Scientist: The target is a protein containing a polynucleotide kinase (PNKP) phosphatase domain, and the design is a 75-residue minibinder.

Target sequence: MVVIFDLDGTLANIEHRRHLVTNGNHNWDKFYEECVNDTPNVPVMMIYKILQKQNDTTMAILSGRSEVVRKQTEDWLDTNFIKYDILKMRPENDYTPDEELKRKWMIEISNREMIFCVFDDRQKVVDMWRQEGLCCFQVAKVDF

Starting binder: DKKKEKLKKIKEKVKEKGKERVEELKKKGKKKKAEKIEKKGQQAVAWIHYLIENGEVLDDDQDKKFEENMLKLLE

This is the structural model for those sequences.
């Protein structure tokens, strides 16, 4: 079975850097650079590890985070004991909305009937997962 | 075994710093923040316990980063 996890706002707490791209700010370079300082979202991390231990389970991380910080993202996941079979990140200069990008990746990585469930936080993306007929666990709104 | 001890030491440090922070916040009358920090401390301890029980170990170059990440949850 395939389990899909979002990264920002799901496995990673990003509130400390959200201000860089909200309220008229567009400091995307700094926003991505600060990912090294994210704290782990511990309850989601634990669920990830528990699901990964199930037989014949493929763990896929699908993130709208830029490929520019792939090395930093891989290091962060390793530091937090998160191993994955698939890591998809936003290509440089690809401005496709997150929900469209992740729908494309869903089709690329697996047959839909093999996808067991999805964890994501952004409402537009959660709506897309559910419209595709998938069980999506929306990570609760946290203090951001 | 030495690598297993790193996680156990971090677990104990998180417990201690969590208690200290909660007591500090209660003295300042910040009850809701104290509850939030207490929950985050309990989650961090449970996470480290889970890692230990599952045979995870820290590489030599990762222990300071991991400890720092855990302690940040108490801020």
């Amino acid at each position: 079975m395939v389990v899909i996890f979002d990264l920002d706002g799901t496995l990673a707490n990003i509130e400390h850097r959200r201000h860089l791209v909200t309220n008229g700010n567009h400091n995307w370079d700094k926003f991505y650079e600060e990912c090294v300082n994210d704290t782990p979202n511990v309850p989601v991390m634990m669920i990830y590890k528990i699901l990964q231990k199930q037989n014949d389970t493929t763990m896929a991380i699908l993130s709208g985070r830029s490929e520019v910080v792939r090395k930093q993202t891989e290091d962060w996941l390793d530091t937090n004991f998160i191993k994955y079979d698939i890591l998809k990140m936003r290509p440089e200069n690809d401005y496709t909305p997150d929900e469209e990008l992740k729908r494309k990746w869903m089709i690329e990585i697996s047959n839909r009937e093999m996808i067991f469930c999805v964890f994501d936080d952004r409402q537009k993306v959660v709506d897309m997962w559910r419209q595709e007929g998938l069980c999506c666990f929306q990570v609760a709104k946290v203090d951001f | 075994d030495k690598k297993k001890e790193k996680l156990k030491k971090i677990k104990e440090k998180v417990k201690e710093k969590g208690k200290e922070r909660v007591e500090e916040l209660k003295k300042k009358g910040k009850k809701k923040k104290a509850e939030k920090i207490e929950k985050k401390g309990q989650q961090a301890v449970a996470w480290i316990h889970y890692l230990i029980e599952n045979g995870e170990v820290l590489d030599d170059d990762q222990d300071k980063k991991f400890e720092e990440n855990m302690l940040k949850l108490l801020e």

What is the site like?

Colleague: A largely nonpolar helical surface, including target V42, P43, M45 and M46, is bordered by K49 and K53 and adjoins a stretch from D78 to F81. The binder faces it with its second and third helices and the loop between them. Structures and binding outcomes alike are computed here, not measured.

Scientist: In the first trial, what do Q43G and E56N together do to predicted affinity?

Colleague: They reduce it, so the starting binder stays the parent sequence. Binder Q43 rests on target V42 and P43, while binder E56 forms a salt bridge with target K49 and touches F81. The variant has no reliable pose. Lost packing, lost charge or glycine's poor fit in helices could each be responsible.

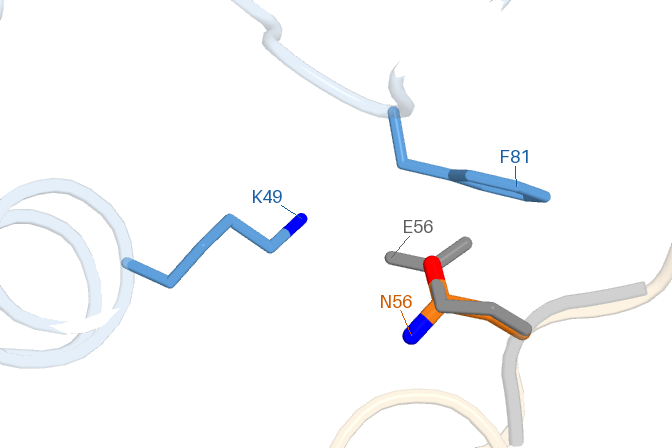
E56N near target K49 and F81, with the old side chain gray, the new one orange and target residues blue. Here and below, any dashes link polar atoms that lie close in one sampled model; only those that persist from model to model count as bonds in the text.

Scientist: Is the N54S variant predicted to bind less well?

Colleague: No, comparable binding is predicted, and the parent sequence stays. Asparagine, on the second helix, hydrogen-bonds to target K53, which the shorter serine only grazes. That bond seems to contribute little.

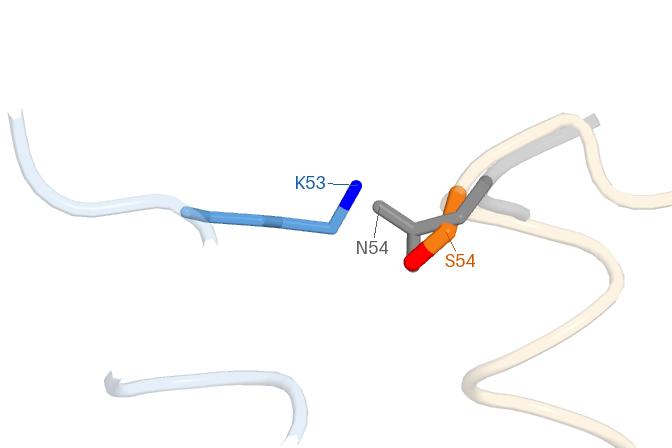
N54S beside target K53.

Scientist: Would a W47F variant be expected to lose its grip?

Colleague: No, its predicted grip tightens greatly, and it becomes the parent sequence. Both rings sit on the second helix against target V42, M45, M46 and K49. The smaller phenylalanine may seat better, although the unchanged partners don't show why. Elsewhere, binder Q62 gains hydrogen bonds to the backbone of target D78 and T79, while binder M70 loses contact with target P40.

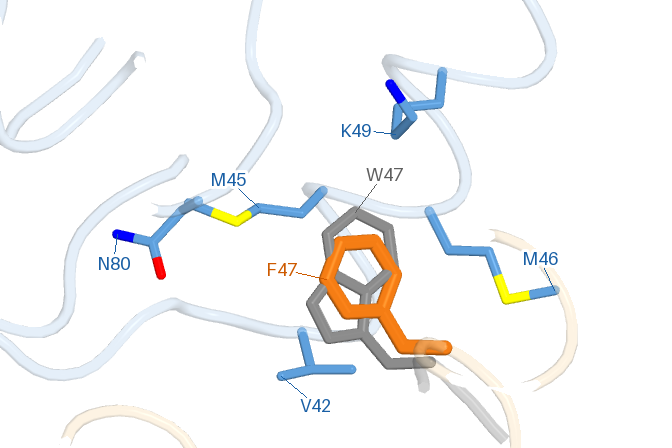
W47F among target V42, M45, M46, K49 and N80.

Scientist: Does L58K reduce the binder's modelled hold?

Colleague: No, the modelled hold becomes firmer, and the substitution is kept. This loop leucine touches only target F81. Lysine retains that contact, reaches T79, and forms both a salt bridge and a backbone hydrogen bond with D78. Pairing with that acid plausibly outweighs the backbone bonds that binder Q62 gives up.

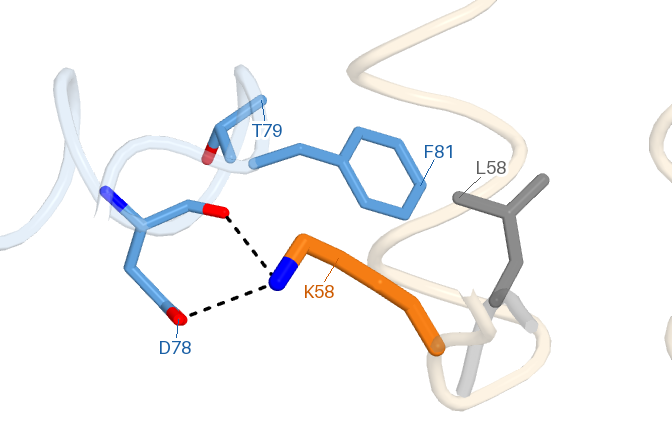
L58K with target D78, T79 and F81.

Scientist: What does N69S do to computed affinity?

Colleague: It raises predicted affinity and joins the parent sequence. Asparagine, on the third helix, lies against target P40 and hydrogen-bonds to N80. Serine keeps just the bond, and binder L73 now meets target P40. A smaller side chain may let the helix settle closer.

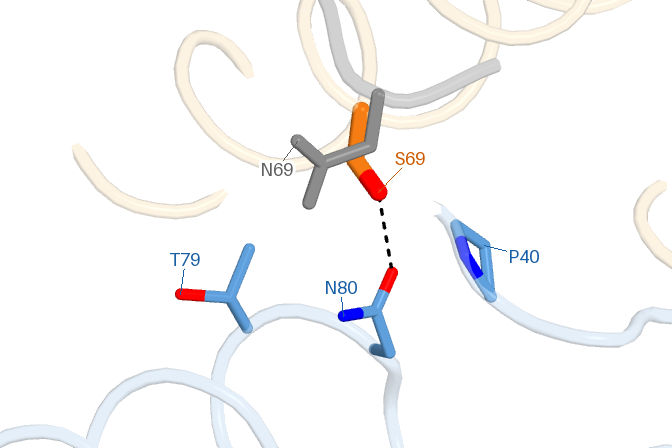
N69S with target P40, T79 and N80.

Scientist: Is the Q62S variant expected to bind less well?

Colleague: No, similar binding is expected, and it isn't adopted. In the current parent sequence, this third-helix glutamine only brushes target D78 and T79, and serine brushes D78 alone. There is apparently little to lose.

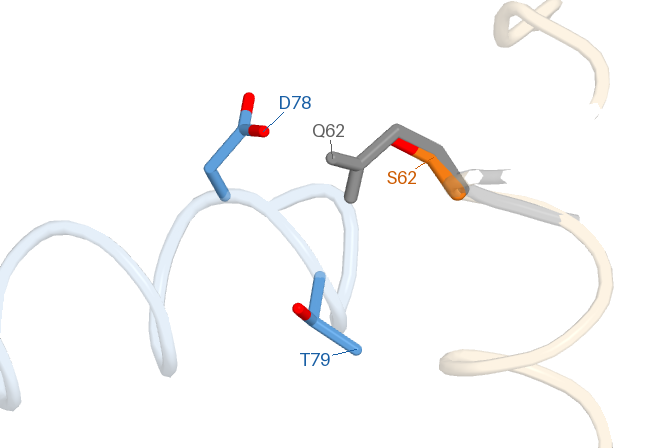
Q62S near target D78 and T79.

Scientist: Would the modelled grip loosen with F47L?

Colleague: Yes, the predicted grip loosens, so phenylalanine stays. Leucine still covers target V42, M45 and M46 but no longer reaches K49. Given the tryptophan result, this patch seems to prefer an intermediate size, with a flat ring that extends to the lysine.

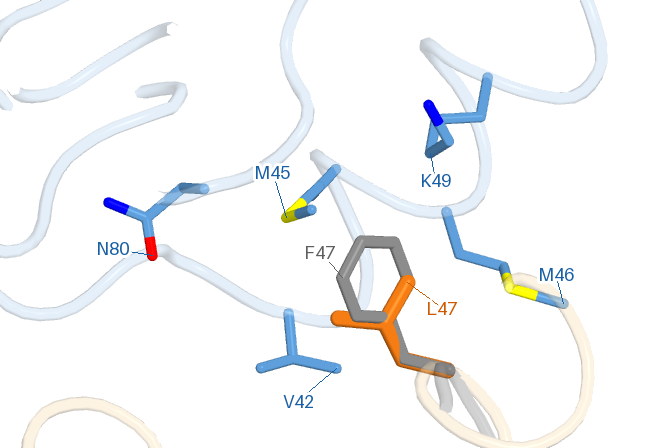
F47L among target V42, M45, M46, K49 and N80.

Scientist: Do K58T and Q62H together weaken the predicted hold?

Colleague: No, the computed hold is firmer, and both carry forward. Threonine gives up the lysine's bonds to target D78 and scarcely reaches F81. Histidine, replacing a loosely engaged glutamine, hydrogen-bonds to the backbone of target D78 and T79 and lies against both, as well as F81. It appears to take over that stretch, but the trial cannot divide the credit.

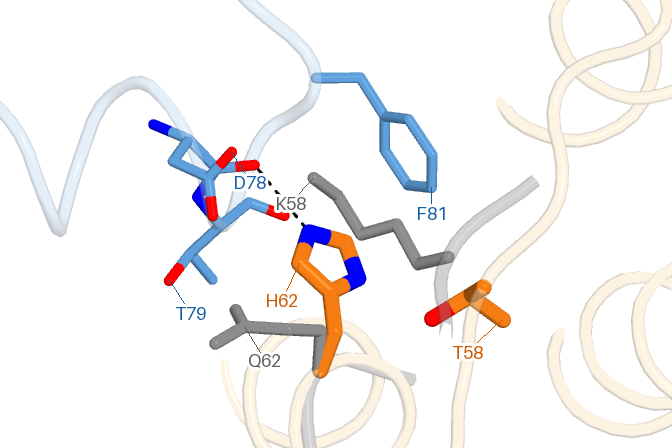
Q62H and K58T with target D78, T79 and F81.

Scientist: What does Q43E do to modelled affinity?

Colleague: It sharply reduces predicted affinity and is dropped. Glutamate meets target V42 and P43 just as glutamine does, though binder K72 loses its hydrogen bond to the backbone of target N37. The shapes are nearly identical, so the likely cost is holding a charge against nonpolar groups, partly away from water.

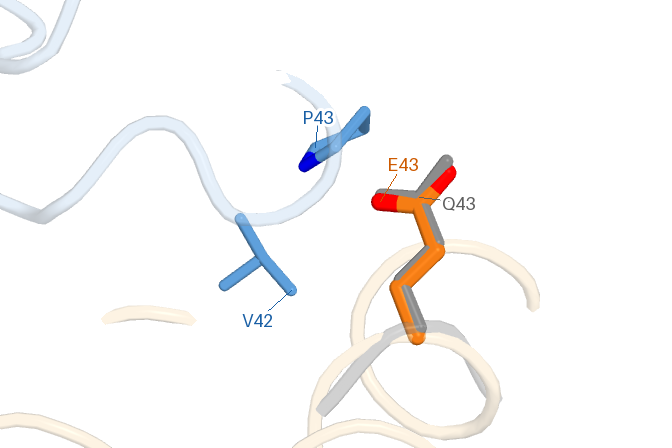
Q43E against target V42 and P43.

Scientist: Is the F47D variant expected to bind less well?

Colleague: Yes, it is predicted to bind far more weakly, and the parent sequence stands. No dependable pose emerges. Aspartate removes the ring covering target V42, M45 and M46 and offers that greasy patch a charge, which nearby K49 apparently cannot offset.

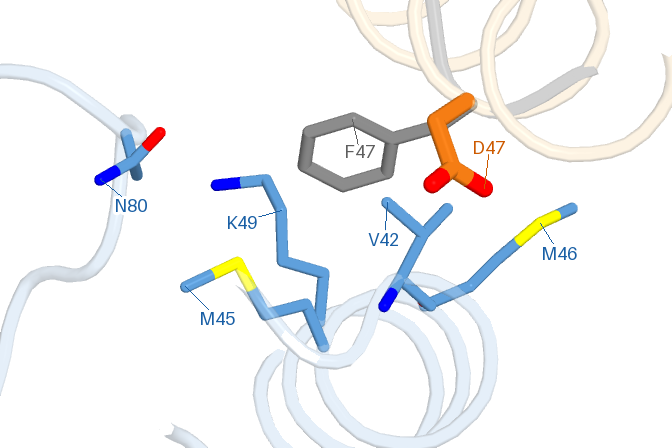
F47D laid onto the earlier design's pose, with target V42, M45, M46, K49 and N80.

Scientist: Would a K13I variant be expected to lose grip?

Colleague: No, its predicted grip is about the same, and it isn't kept. Neither side chain at this first-helix position makes lasting contact with the target. A salt bridge appears between binder K36 and target D143, without evident benefit.

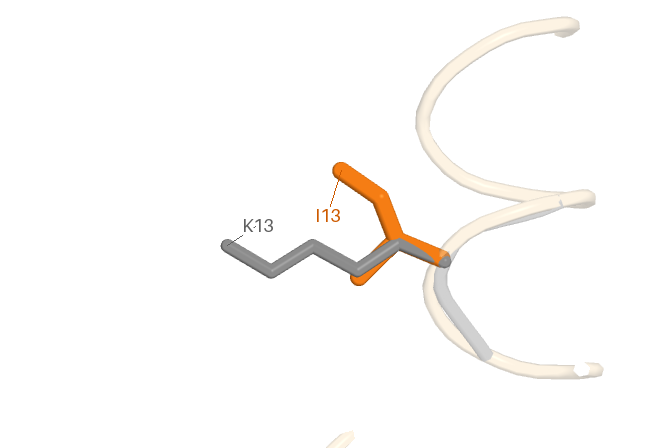
K13I, with no target residue close enough to draw.

Scientist: Does E12K reduce the computed hold?

Colleague: No, the modelled hold is essentially unaffected, and the parent sequence remains. Both glutamate and lysine stay clear of the target on the first helix, which probably explains why reversing the charge matters so little.

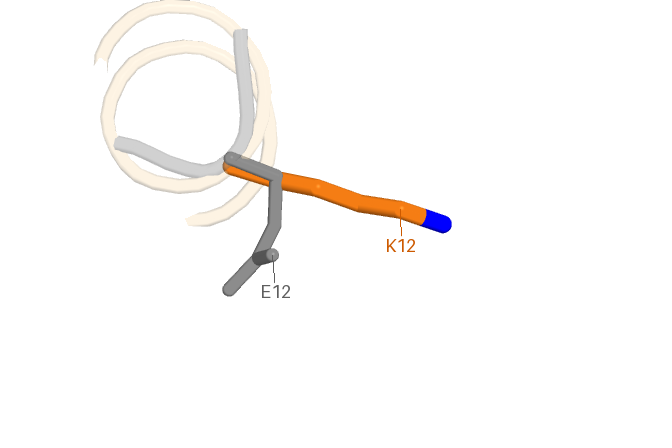
E12K, with no target residue near enough to show.

Scientist: What do Q43P and K65E together do to computed affinity?

Colleague: They lower predicted affinity greatly, and neither is kept. Proline hardly reaches target V42 and P43, and lacks the backbone NH that a helix needs. On the third helix, glutamate replaces lysine's packing on target T79 with a hydrogen bond. Meanwhile binder H62 loses its bonds to the target backbone and its contact with F81. Either substitution could be responsible.

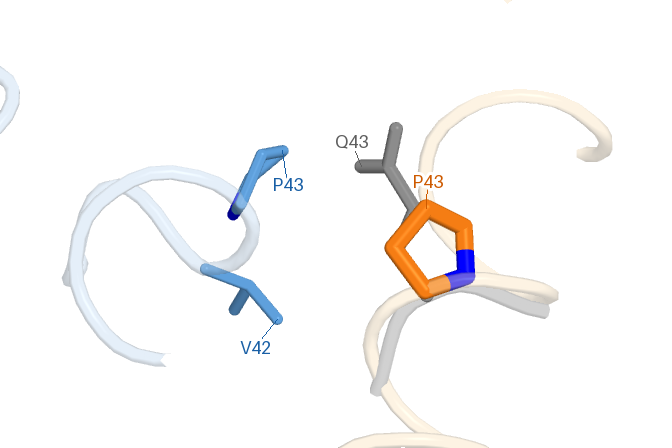
Q43P beside target V42 and P43.

Scientist: Is the K72H variant predicted to bind less well?

Colleague: No, comparable binding is expected, so lysine stays. Near the end of the third helix, histidine preserves the contact with target T39 but drops the hydrogen bond to the backbone of N37. That bond looks dispensable, which also makes it an unlikely explanation for Q43E.

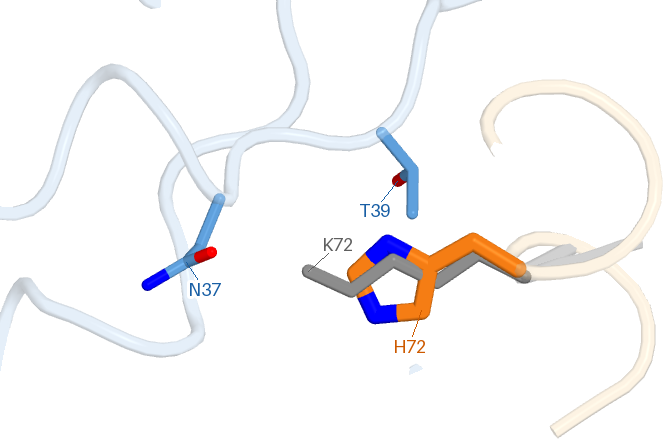
K72H near target N37 and T39.

Scientist: Would the modelled grip loosen with S69M?

Colleague: Yes, the predicted grip loosens drastically, and serine stays. The model finds no convincing pose. Methionine cannot reproduce serine's hydrogen bond to target N80, and is probably too long for the space.

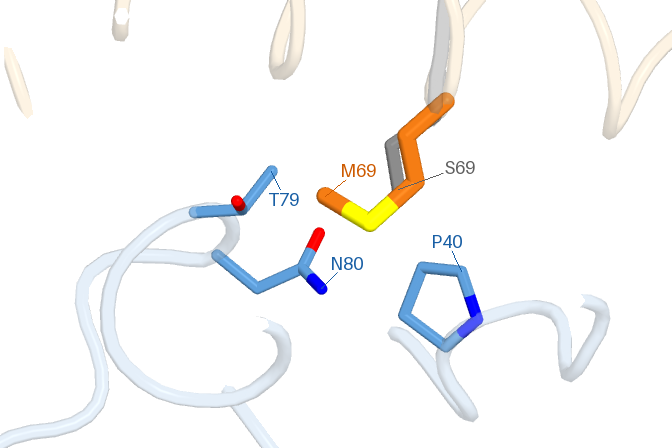
S69M laid onto the earlier design's pose, with target P40, T79 and N80.

Scientist: Do Q43V and S69L together reduce the predicted hold?

Colleague: Yes, the computed hold is much reduced, so both are discarded. The binder shifts to a different pose. Its position 43 leaves target V42 and P43 for M46, I47 and I50, while position 69 leaves target N80 for L51 and F116. Leucine may crowd the original site, though valine's part cannot be separated. New hydrophobic contacts alone don't make a better design.

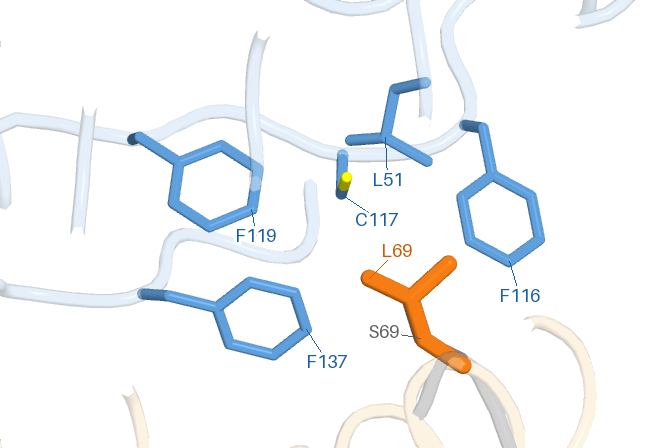
S69L with the old binder laid onto the new pose, near target L51, F116, C117, F119 and F137.

Scientist: What does E56K do to modelled affinity?

Colleague: It cuts predicted affinity steeply and isn't retained. The loop glutamate pairs with target K49 and leans on F81, whereas the lysine variant has no trustworthy pose. Reversal removes the salt bridge and probably adds repulsion from target K49, K53 and K83. This also fits the earlier trial containing E56N.

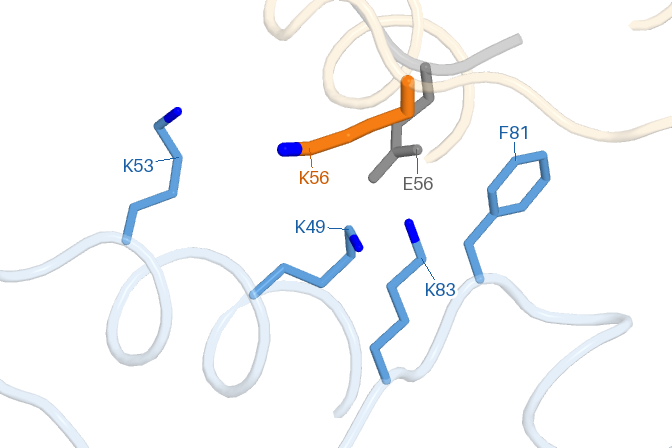
E56K laid onto the earlier design's pose, with target K49, K53, F81 and K83.

Scientist: With H62T and S69T together, is the variant expected to bind less well?

Colleague: Yes, it is predicted to bind much more weakly, and the parent sequence is unchanged. Threonine at 62 only skims target D78 and T79, losing histidine's backbone bonds and its contact with F81. Threonine at 69 touches target P40 but lacks the bond to N80. Both polar anchors go at once, so their separate costs are unknown.

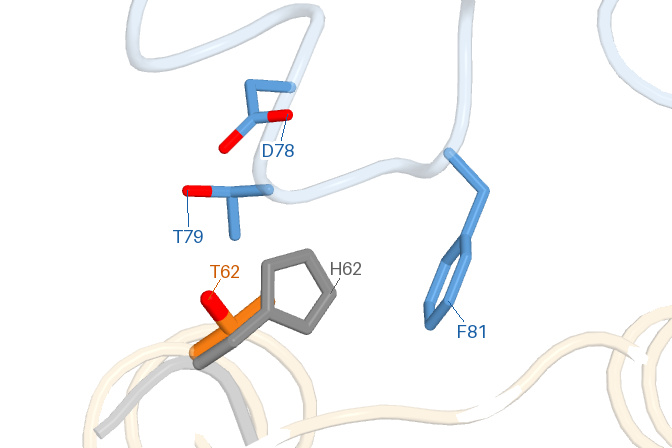
H62T with target D78, T79 and F81.

Scientist: Which design comes out best overall?

Colleague: The one carrying W47F, L58T, Q62H and N69S relative to the start. It is predicted to bind far better than the starting binder, with a confidently modelled interface.

Final sequence: DKKKEKLKKIKEKVKEKGKERVEELKKKGKKKKAEKIEKKGQQAVAFIHYLIENGEVTDDDHDKKFEESMLKLLE

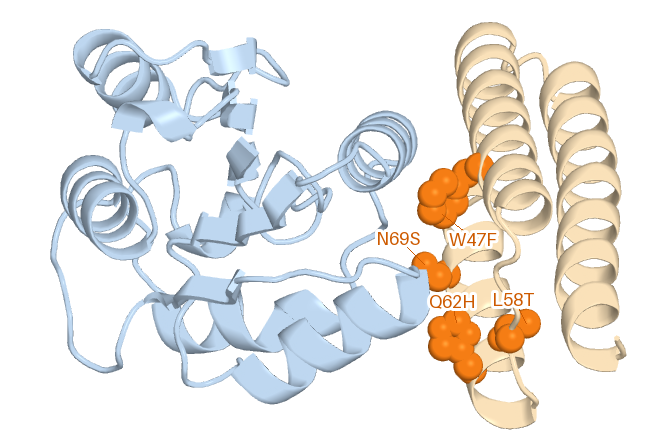
The whole final complex, with the target pale blue, the binder pale orange and side chains that differ from the start as orange spheres.

Scientist: So what does this target want from a binder?

Colleague: The predictions favor phenylalanine at binder position 47, covering target V42, M45, M46 and K49, over tryptophan or leucine. They favor neutral glutamine at 43 against target V42 and P43, an acid at 56 facing target K49, and a small hydrogen-bonding serine at 69 for target N80. Target D78 and T79 appear to reward a polar partner, either lysine at 58 or, better, histidine at 62 combined with threonine at 58. Binder Y50, L51, F66 and L73 supply further packing, though no trial varies them.

Binder positions 12, 13, 54 and 72 tolerate the substitutions tried. The predictions argue against an acid at 43 or 47, a positive charge at 56 and a bulky nonpolar side chain at 69. Glycine or proline at 43 also looks risky, although each appears only alongside another substitution.